The target is a UPF0033 domain-containing protein from Archaea.

Target sequence: MGGVELRTRIVRSPRRRIQPCSHVGIDVVDIRIDLTGHLCPIPVHETRRAMEAHSPGAVIEIFSDDPESLHDIPALCERRKAECKHELLENGIILFRIVIPHD

Starting binder sequence: DPLLDILLAVAREYLSDEDVELFERYLRKRIDQIEESREDVEAARRILRKAFIEFIFDNDIDIDVDDLYELFRSALSVLEEIFRNQ

Predicted starting complex, target first:
Amino acid sequence: MGGVELRTRIVRSPRRRIQPCSHVGIDVVDIRIDLTGHLCPIPVHETRRAMEAHSPGAVIEIFSDDPESLHDIPALCERRKAECKHELLENGIILFRIVIPHD
Amino acid sequence: DPLLDILLAVAREYLSDEDVELFERYLRKRIDQIEESREDVEAARRILRKAFIEFIFDNDIDIDVDDLYELFRSALSVLEEIFRNQ
Repeated sequence: MGGVELRTRIVRSPRRRIQPCSHVGIDVVDIRIDLTGHLCPIPVHETRRAMEAHSPGAVIEIFSDDPESLHDIPALCERRKAECKHELLENGIILFRIVIPHD
Repeated sequence: DPLLDILLAVAREYLSDEDVELFERYLRKRIDQIEESREDVEAARRILRKAFIEFIFDNDIDIDVDDLYELFRSALSVLEEIFRNQ
């Protein structure tokens, strides 16, 4: 009997904009990934994979309610030279907005 | 190093041989610091966590998320058990 099997990913990341509007004053987001309810190291693992799956200039939004993400996701972004900003939302949810760098 | 051997044994239950070799490199960078923190289990946990997170930063690990969480939790649990009284 094998140990733990490879399973369904907790995040599906369609490569497209999913924000309501791309006009002035409205955020342009290529993908939004809800990682709330997951603990370290899942948020950083899935964020890294999303960043690898998207082209330079893409805007990725990550939602996490794991407090460790406040350190880990910005550290990942710094390591990858990606712009990263975050915003504290209600109920302990953190929104990260990441821009994949141009070469 | 007995701690290193135990942590790698845990990793082998979840990771390919190639990924275990990569993880070993991250552990070796910090294993002395972890061992020096024997009297402070929480500090040791933070250092092991850092090694694990850096491993994730740099590598595309082919692992299911449930398995990744279980590996992470198991590695920390083994460390805690050894350092607290075992």

All structures here are computed, and so is every verdict on whether an edit strengthens, weakens or preserves binding.

Q: What happens when the binder takes Ile63Leu, in the loop between helices 3 and 4, and Asp67Pro, in helix 4?

A: Predicted affinity stays about level, so the starting binder remains the parent sequence. Like isoleucine, Leu63 only grazes target His45, now also brushing target Arg49, and position 67 makes no lasting contact either way. Binder Asp60 and Ile61 gain polar links to target Arg49, without evident benefit.

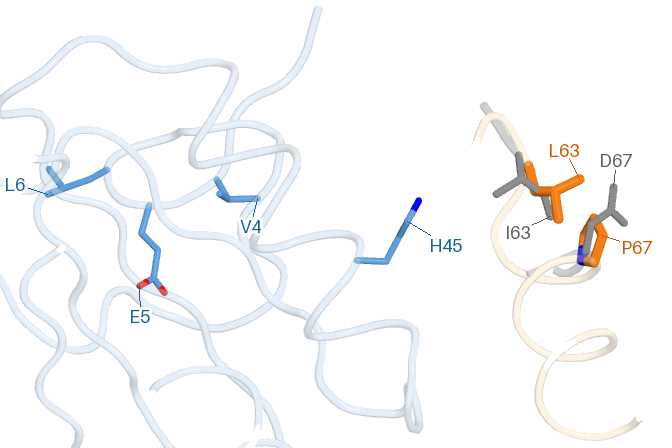
Ile63Leu and Asp67Pro with target Val4, Glu5, Leu6 and His45, with old side chains gray, new ones orange and target residues blue. Here and below, any dashes link polar atoms that lie close in one sampled model; the text follows the consensus of the predictions, so the two can differ.

Q: How does Lys50Leu, in binder helix 3, fare?

A: The design is predicted to bind better and becomes the parent sequence. Lys50 has no settled partner, whereas leucine lightly meets target His71, and binder Ile53 now rests against target Asp72. Replacing a flexible, charged side chain may help the helix settle onto the target.

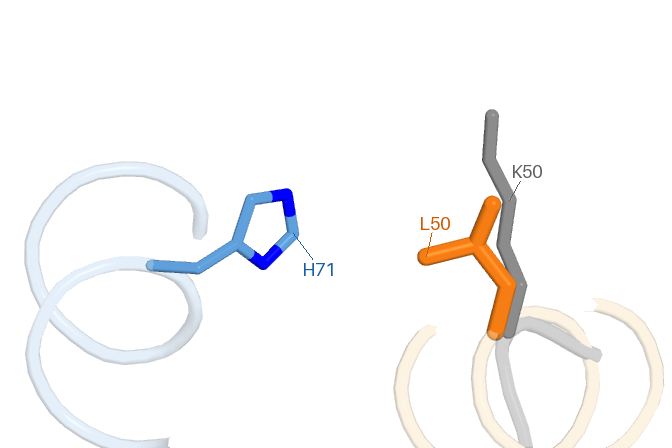
Lys50Leu with target His71.

Q: What does Asp58Glu do at the end of binder helix 3?

A: Predicted affinity falls, and Asp58 stays. Both acids form a salt bridge with target Arg79, so the contacts do not explain the loss. The longer glutamate may simply cost more to hold in place.

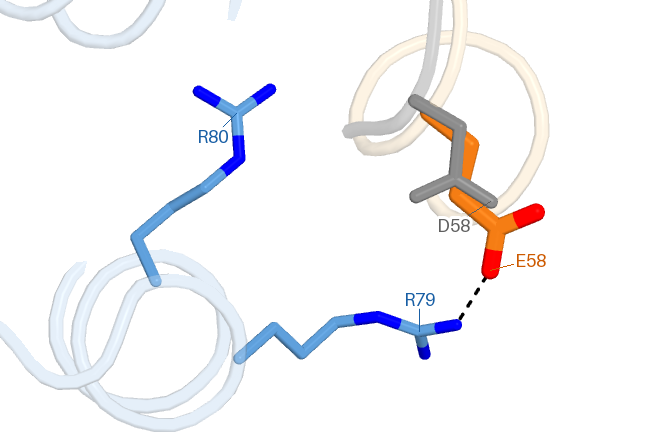
Asp58Glu with target Arg79 and Arg80.

Q: What follows from Asp60Ser in the binder loop?

A: The modelled interface is about as good as before, and the edit is not kept. A salt bridge with target Arg48 gives way to a hydrogen bond with target Glu52, while binder Phe57 gains contact with target Asp72. These changes plausibly offset each other.

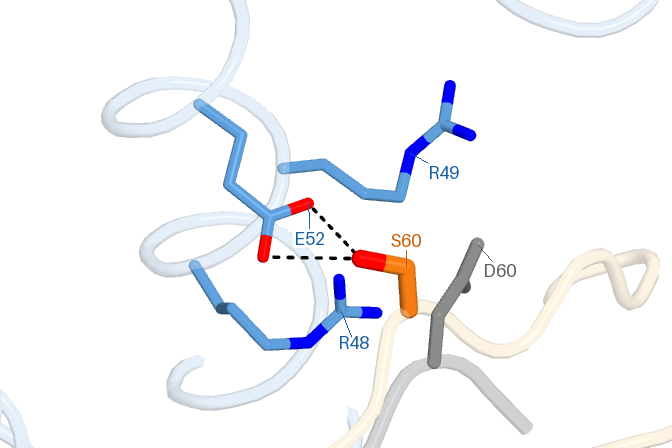
Asp60Ser with target Arg48, Arg49 and Glu52.

Q: How does the binder respond to Glu54Asp in helix 3?

A: Predicted affinity falls sharply, so Glu54 remains. Glutamate only skims target Arg79, whereas aspartate forms a salt bridge with it, and binder Phe57 adds a backbone hydrogen bond to target Arg48. These apparent gains leave the loss unexplained: an extra salt bridge does not guarantee a better design.

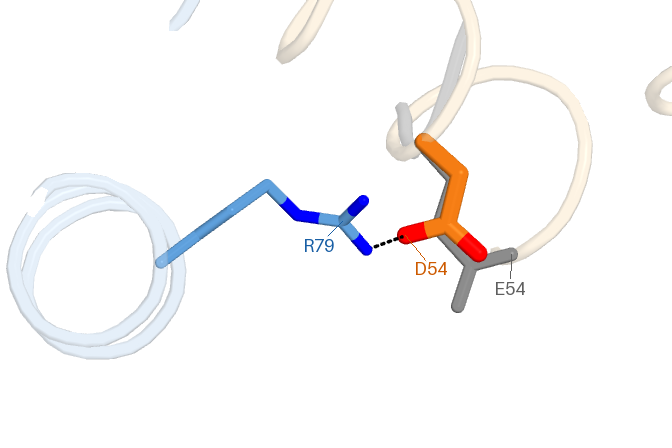
Glu54Asp with target Arg79.

Q: What about Phe52Leu, also in binder helix 3?

A: This design is predicted to bind worse and is set aside. The phenylalanine ring lies against target Pro41, while leucine finds no consistent partner. Aromatic faces pair well with proline rings, and the smaller leucine probably cannot span the gap.

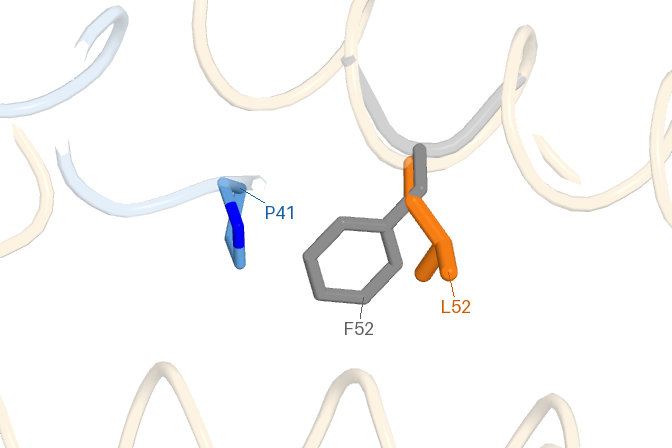
Phe52Leu with target Pro41.

Q: What is the effect of Leu68Arg in binder helix 4?

A: The modelled interface deteriorates severely, and Leu68 is retained. Leucine nestles against target Pro41, Ile42 and His45, but with arginine the binder cannot be placed reliably. A long, charged side chain probably suits this largely nonpolar patch poorly.

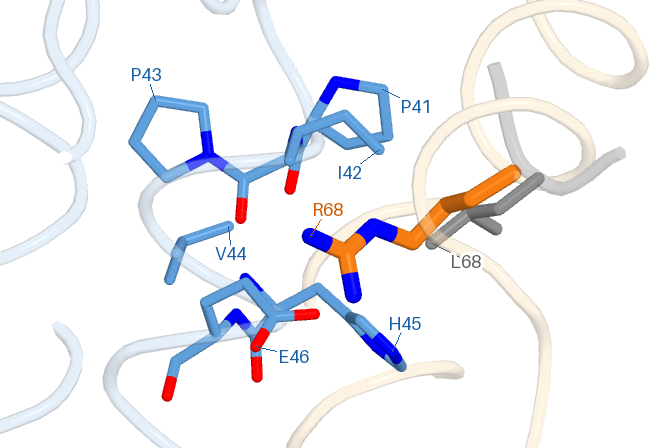
Leu68Arg laid onto the parent's pose, with target Pro41, Ile42, His45 and their neighbours.

Q: How do Phe57Val in binder helix 3 and Leu68Met in helix 4 fare together?

A: Predicted binding hardly changes, and the parent sequence stands. The smaller Val57 keeps target Leu76, Arg79 and Arg80 but loses Val44 and Ala75. Met68 retains target His45 while giving up Pro41 and Ile42. New links from binder Asn59 and Asp60 to target Arg80 may help compensate.

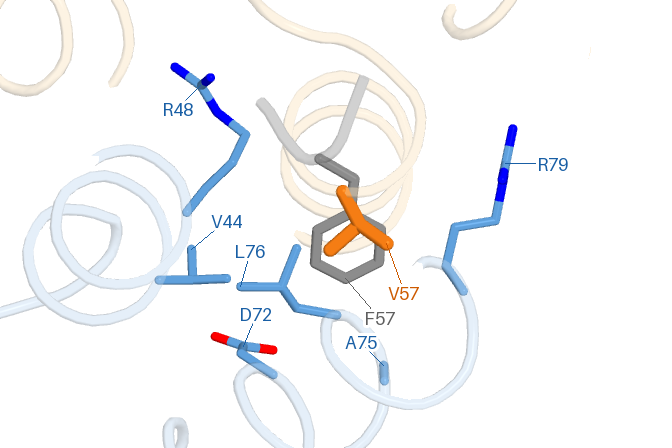
Phe57Val with target Val44, Ala75, Leu76 and Arg79.

Q: What happens when Glu54Asp is paired with Ile56Glu in binder helix 3?

A: The design is predicted to bind far worse, and neither edit is kept. No reliable arrangement of the complex emerges. In the parent, Ile56 fits against target Pro41, Val44 and His45, an unpromising place for a charge. However, Glu54Asp is already very costly alone, so the share due to Ile56Glu is unknown.

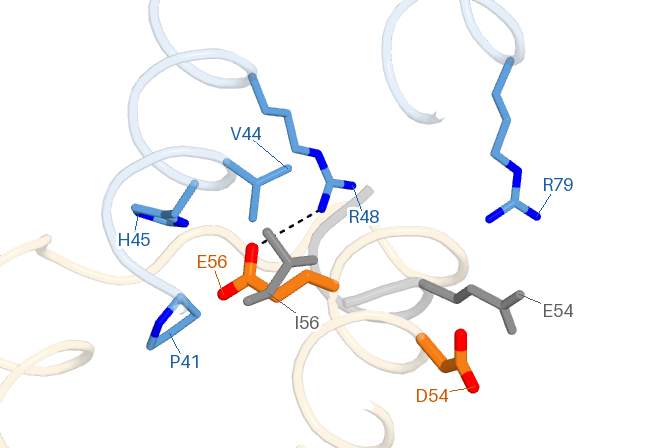
Ile56Glu and Glu54Asp with target Pro41, Val44, His45, Arg48 and Arg79.

Q: What comes of Ile56Asp in binder helix 3 with Ile61Val in the loop?

A: Predicted affinity falls steeply, leaving the parent sequence unchanged. Asp56 gains a hydrogen bond to target His45 and a salt bridge to target Arg48, but loses isoleucine's nonpolar contacts. Val61 makes a backbone hydrogen bond to that same arginine, while binder Phe57 leaves target Val44 and Ala75. The polar gains seem not to repay the lost packing, though neither edit is isolated.

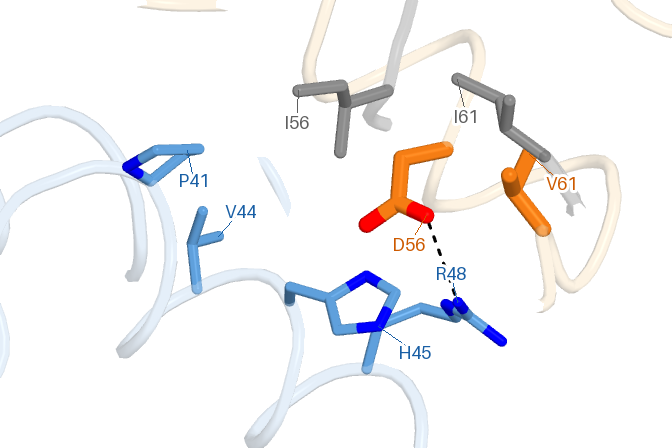
Ile56Asp and Ile61Val with target Pro41, Val44, His45 and Arg48.

Q: How does binder helix 3 respond to Ile56Phe plus Phe57Trp?

A: The modelled interface deteriorates greatly, and the pair is dropped. Phe56 still meets target Pro41 and His45, but loses Val44 and the backbone hydrogen bond to Arg48. Trp57 leaves target Val44 and reaches His71. Binder Asn59 and Asp60 also release target Arg48, suggesting that the added bulk displaces the loop.

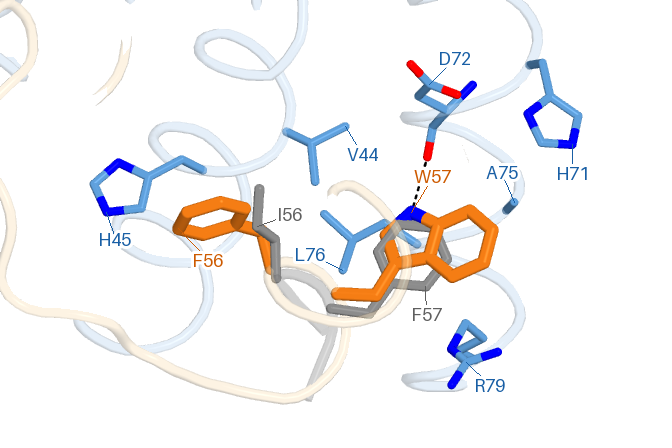
Ile56Phe and Phe57Trp with target Val44, His45, His71, Ala75, Leu76 and Arg79.

Q: And Phe57Trp alone?

A: Predicted affinity is essentially unchanged, so Phe57 stays. Tryptophan trades target Val44 for His71, keeps Ala75, Leu76 and Arg79, and hydrogen-bonds to the backbone of target Asp72. Since it is tolerated, the previous loss probably stems from Ile56Phe, either by itself or through crowding beside tryptophan.

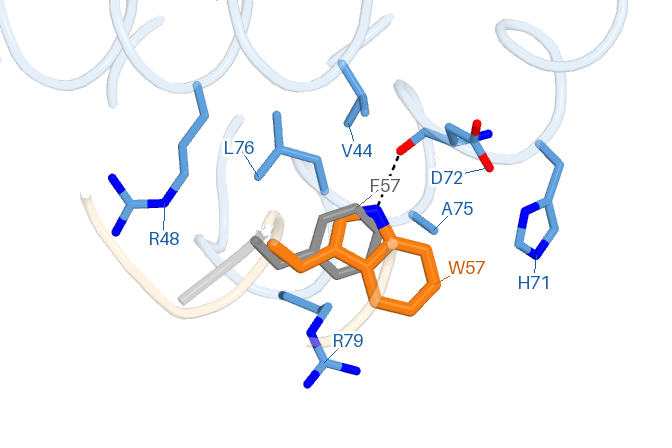
Phe57Trp with target Val44, His71, Asp72, Ala75, Leu76 and Arg79.

Q: What results from Asp60Glu in the binder loop with Leu68Met in helix 4?

A: This combination is predicted to bind worse and is not carried forward. Glu60 loses the salt bridge to target Arg48, merely brushing it and target Glu52, while Met68 loses target Ile42. Methionine appeared earlier in a neutral pair, which casts suspicion on Asp60Glu, but either edit could contribute.

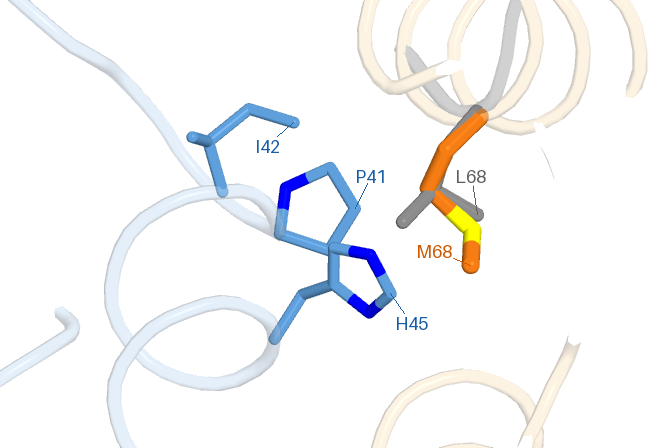
Leu68Met with target Pro41, Ile42 and His45, the old binder laid onto the new pose.

Q: What do Phe57Ile in binder helix 3 and Ile61Pro in the loop do together?

A: Predicted affinity rises, and both edits join Lys50Leu in the parent sequence. Ile57 preserves phenylalanine's contacts with target Val44, Ala75, Leu76 and Arg79, and its backbone hydrogen bond to Arg80. Position 61 stays marginal, grazing target Arg49 instead of His45 and Arg48. Binder Asp60 now lies against target Arg48 and adds a salt bridge to Arg49, although binder Ile56 loses target Pro41 and Val44. Proline may hold the loop in a useful shape, but the credit cannot be divided between the edits.

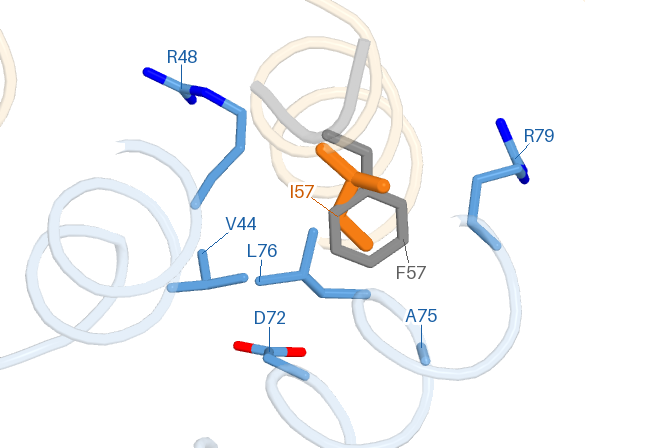
Phe57Ile with target Val44, Ala75, Leu76 and Arg79.

Q: What does the charge reversal Asp66Arg do in binder helix 4?

A: Predicted binding holds steady, and the edit is not adopted. Neither side chain engages the target in a sustained way, which probably explains why the charge matters so little.

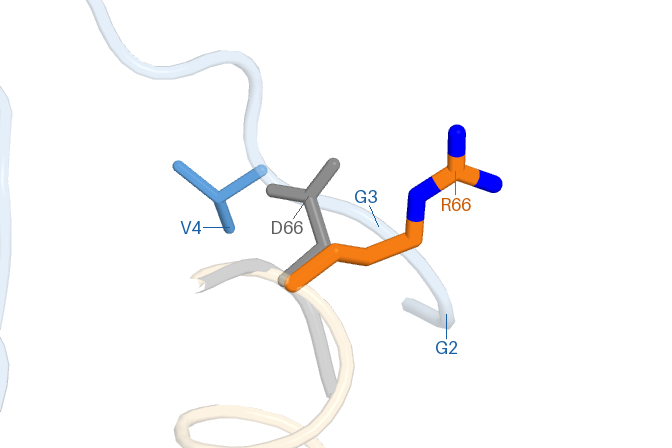
Asp66Arg with target Gly2, Gly3 and Val4, the old binder laid onto the new pose.

Q: What if Asp66Arg comes with the loop edit Asp60Ser?

A: The modelled interface deteriorates, so the parent sequence stands. Arg66 again has no partner. Ser60 contacts and hydrogen-bonds to target Arg48, but cannot replace the salt bridges to target Arg48 and Arg49. With Asp66Arg neutral alone, serine is the likely cause. It was tolerated in the earlier parent, perhaps because Asp60 did less there.

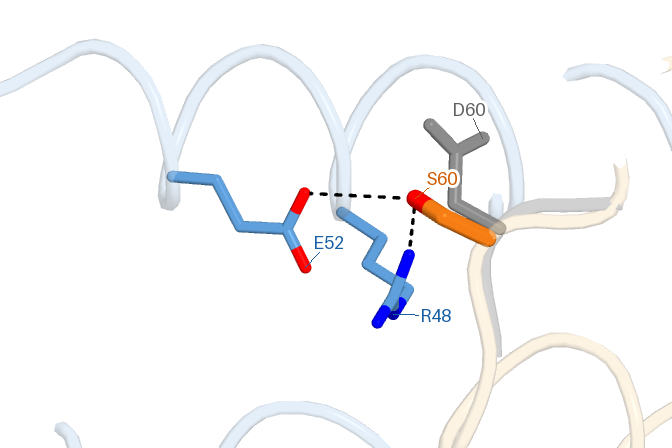
Asp60Ser with target Arg48 and Glu52, the old binder laid onto the new pose.

Q: How does Asp60Ser fare alongside Phe72Tyr in binder helix 4?

A: Predicted affinity falls, and neither edit is kept. Tyr72 covers target Cys40 and Pro41 as phenylalanine does, while Ser60 only skims target Arg48 and Glu52. The missing salt bridges are again a plausible cause, but binder Phe52 also loses target Pro41, and a cost from tyrosine cannot be excluded.

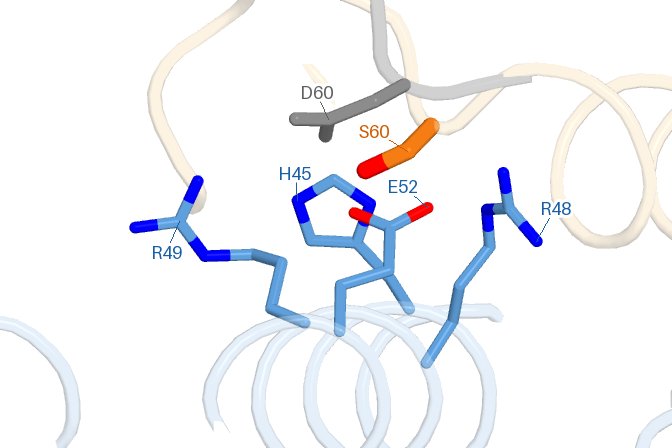
Asp60Ser with target His45, Arg48, Arg49 and Glu52, the old binder laid onto the new pose.

The best design overall carries Lys50Leu, Phe57Ile and Ile61Pro, and is predicted to bind far better than the starting binder.

Final sequence: DPLLDILLAVAREYLSDEDVELFERYLRKRIDQIEESREDVEAARRILRLAFIEFIIDNDPDIDVDDLYELFRSALSVLEEIFRNQ

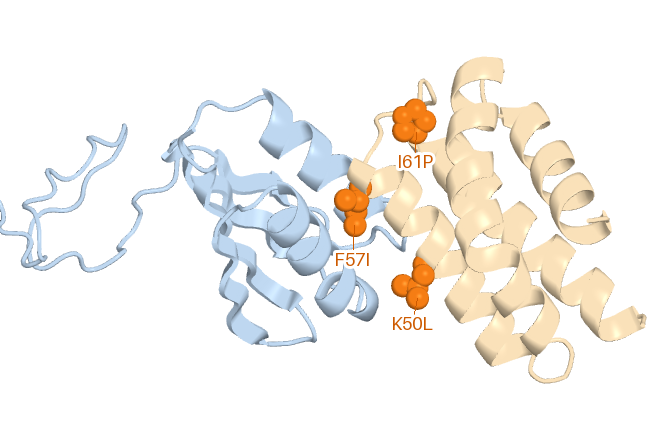
The whole final complex, with the target pale blue, the binder pale orange and side chains that differ from the start as orange spheres.

The predictions favor a binder that covers the target's Leu39 to His45 stretch with nonpolar side chains. Binder Phe52, Ile53, Leu68 and Phe72 surround target Pro41, while binder Val65 and Tyr69 meet target Ile42. Position 52 does better with an aromatic ring than with leucine, and position 50 with leucine than with lisine. Isoleucine is the safest choice at 56, beside target His45: every design replacing it is predicted to bind far worse, though each carries a second edit. Position 57, facing target Val44, Ala75 and Leu76, accepts hydrophobic side chains of varied size, and does best as isoleucine paired with Pro61.

Around this core, the predictions favor short acids facing the target's arginines: binder Asp58 for target Arg79, and binder Asp60 for target Arg48 and Arg49. Binder Arg49 pairs with target Glu68 and Asp72, though no edit tests its importance. The changes to avoid are charge at binder position 68, charge or extra bulk at 56, shortening Glu54, lengthening Asp58, and replacing Asp60 once it bridges both arginines.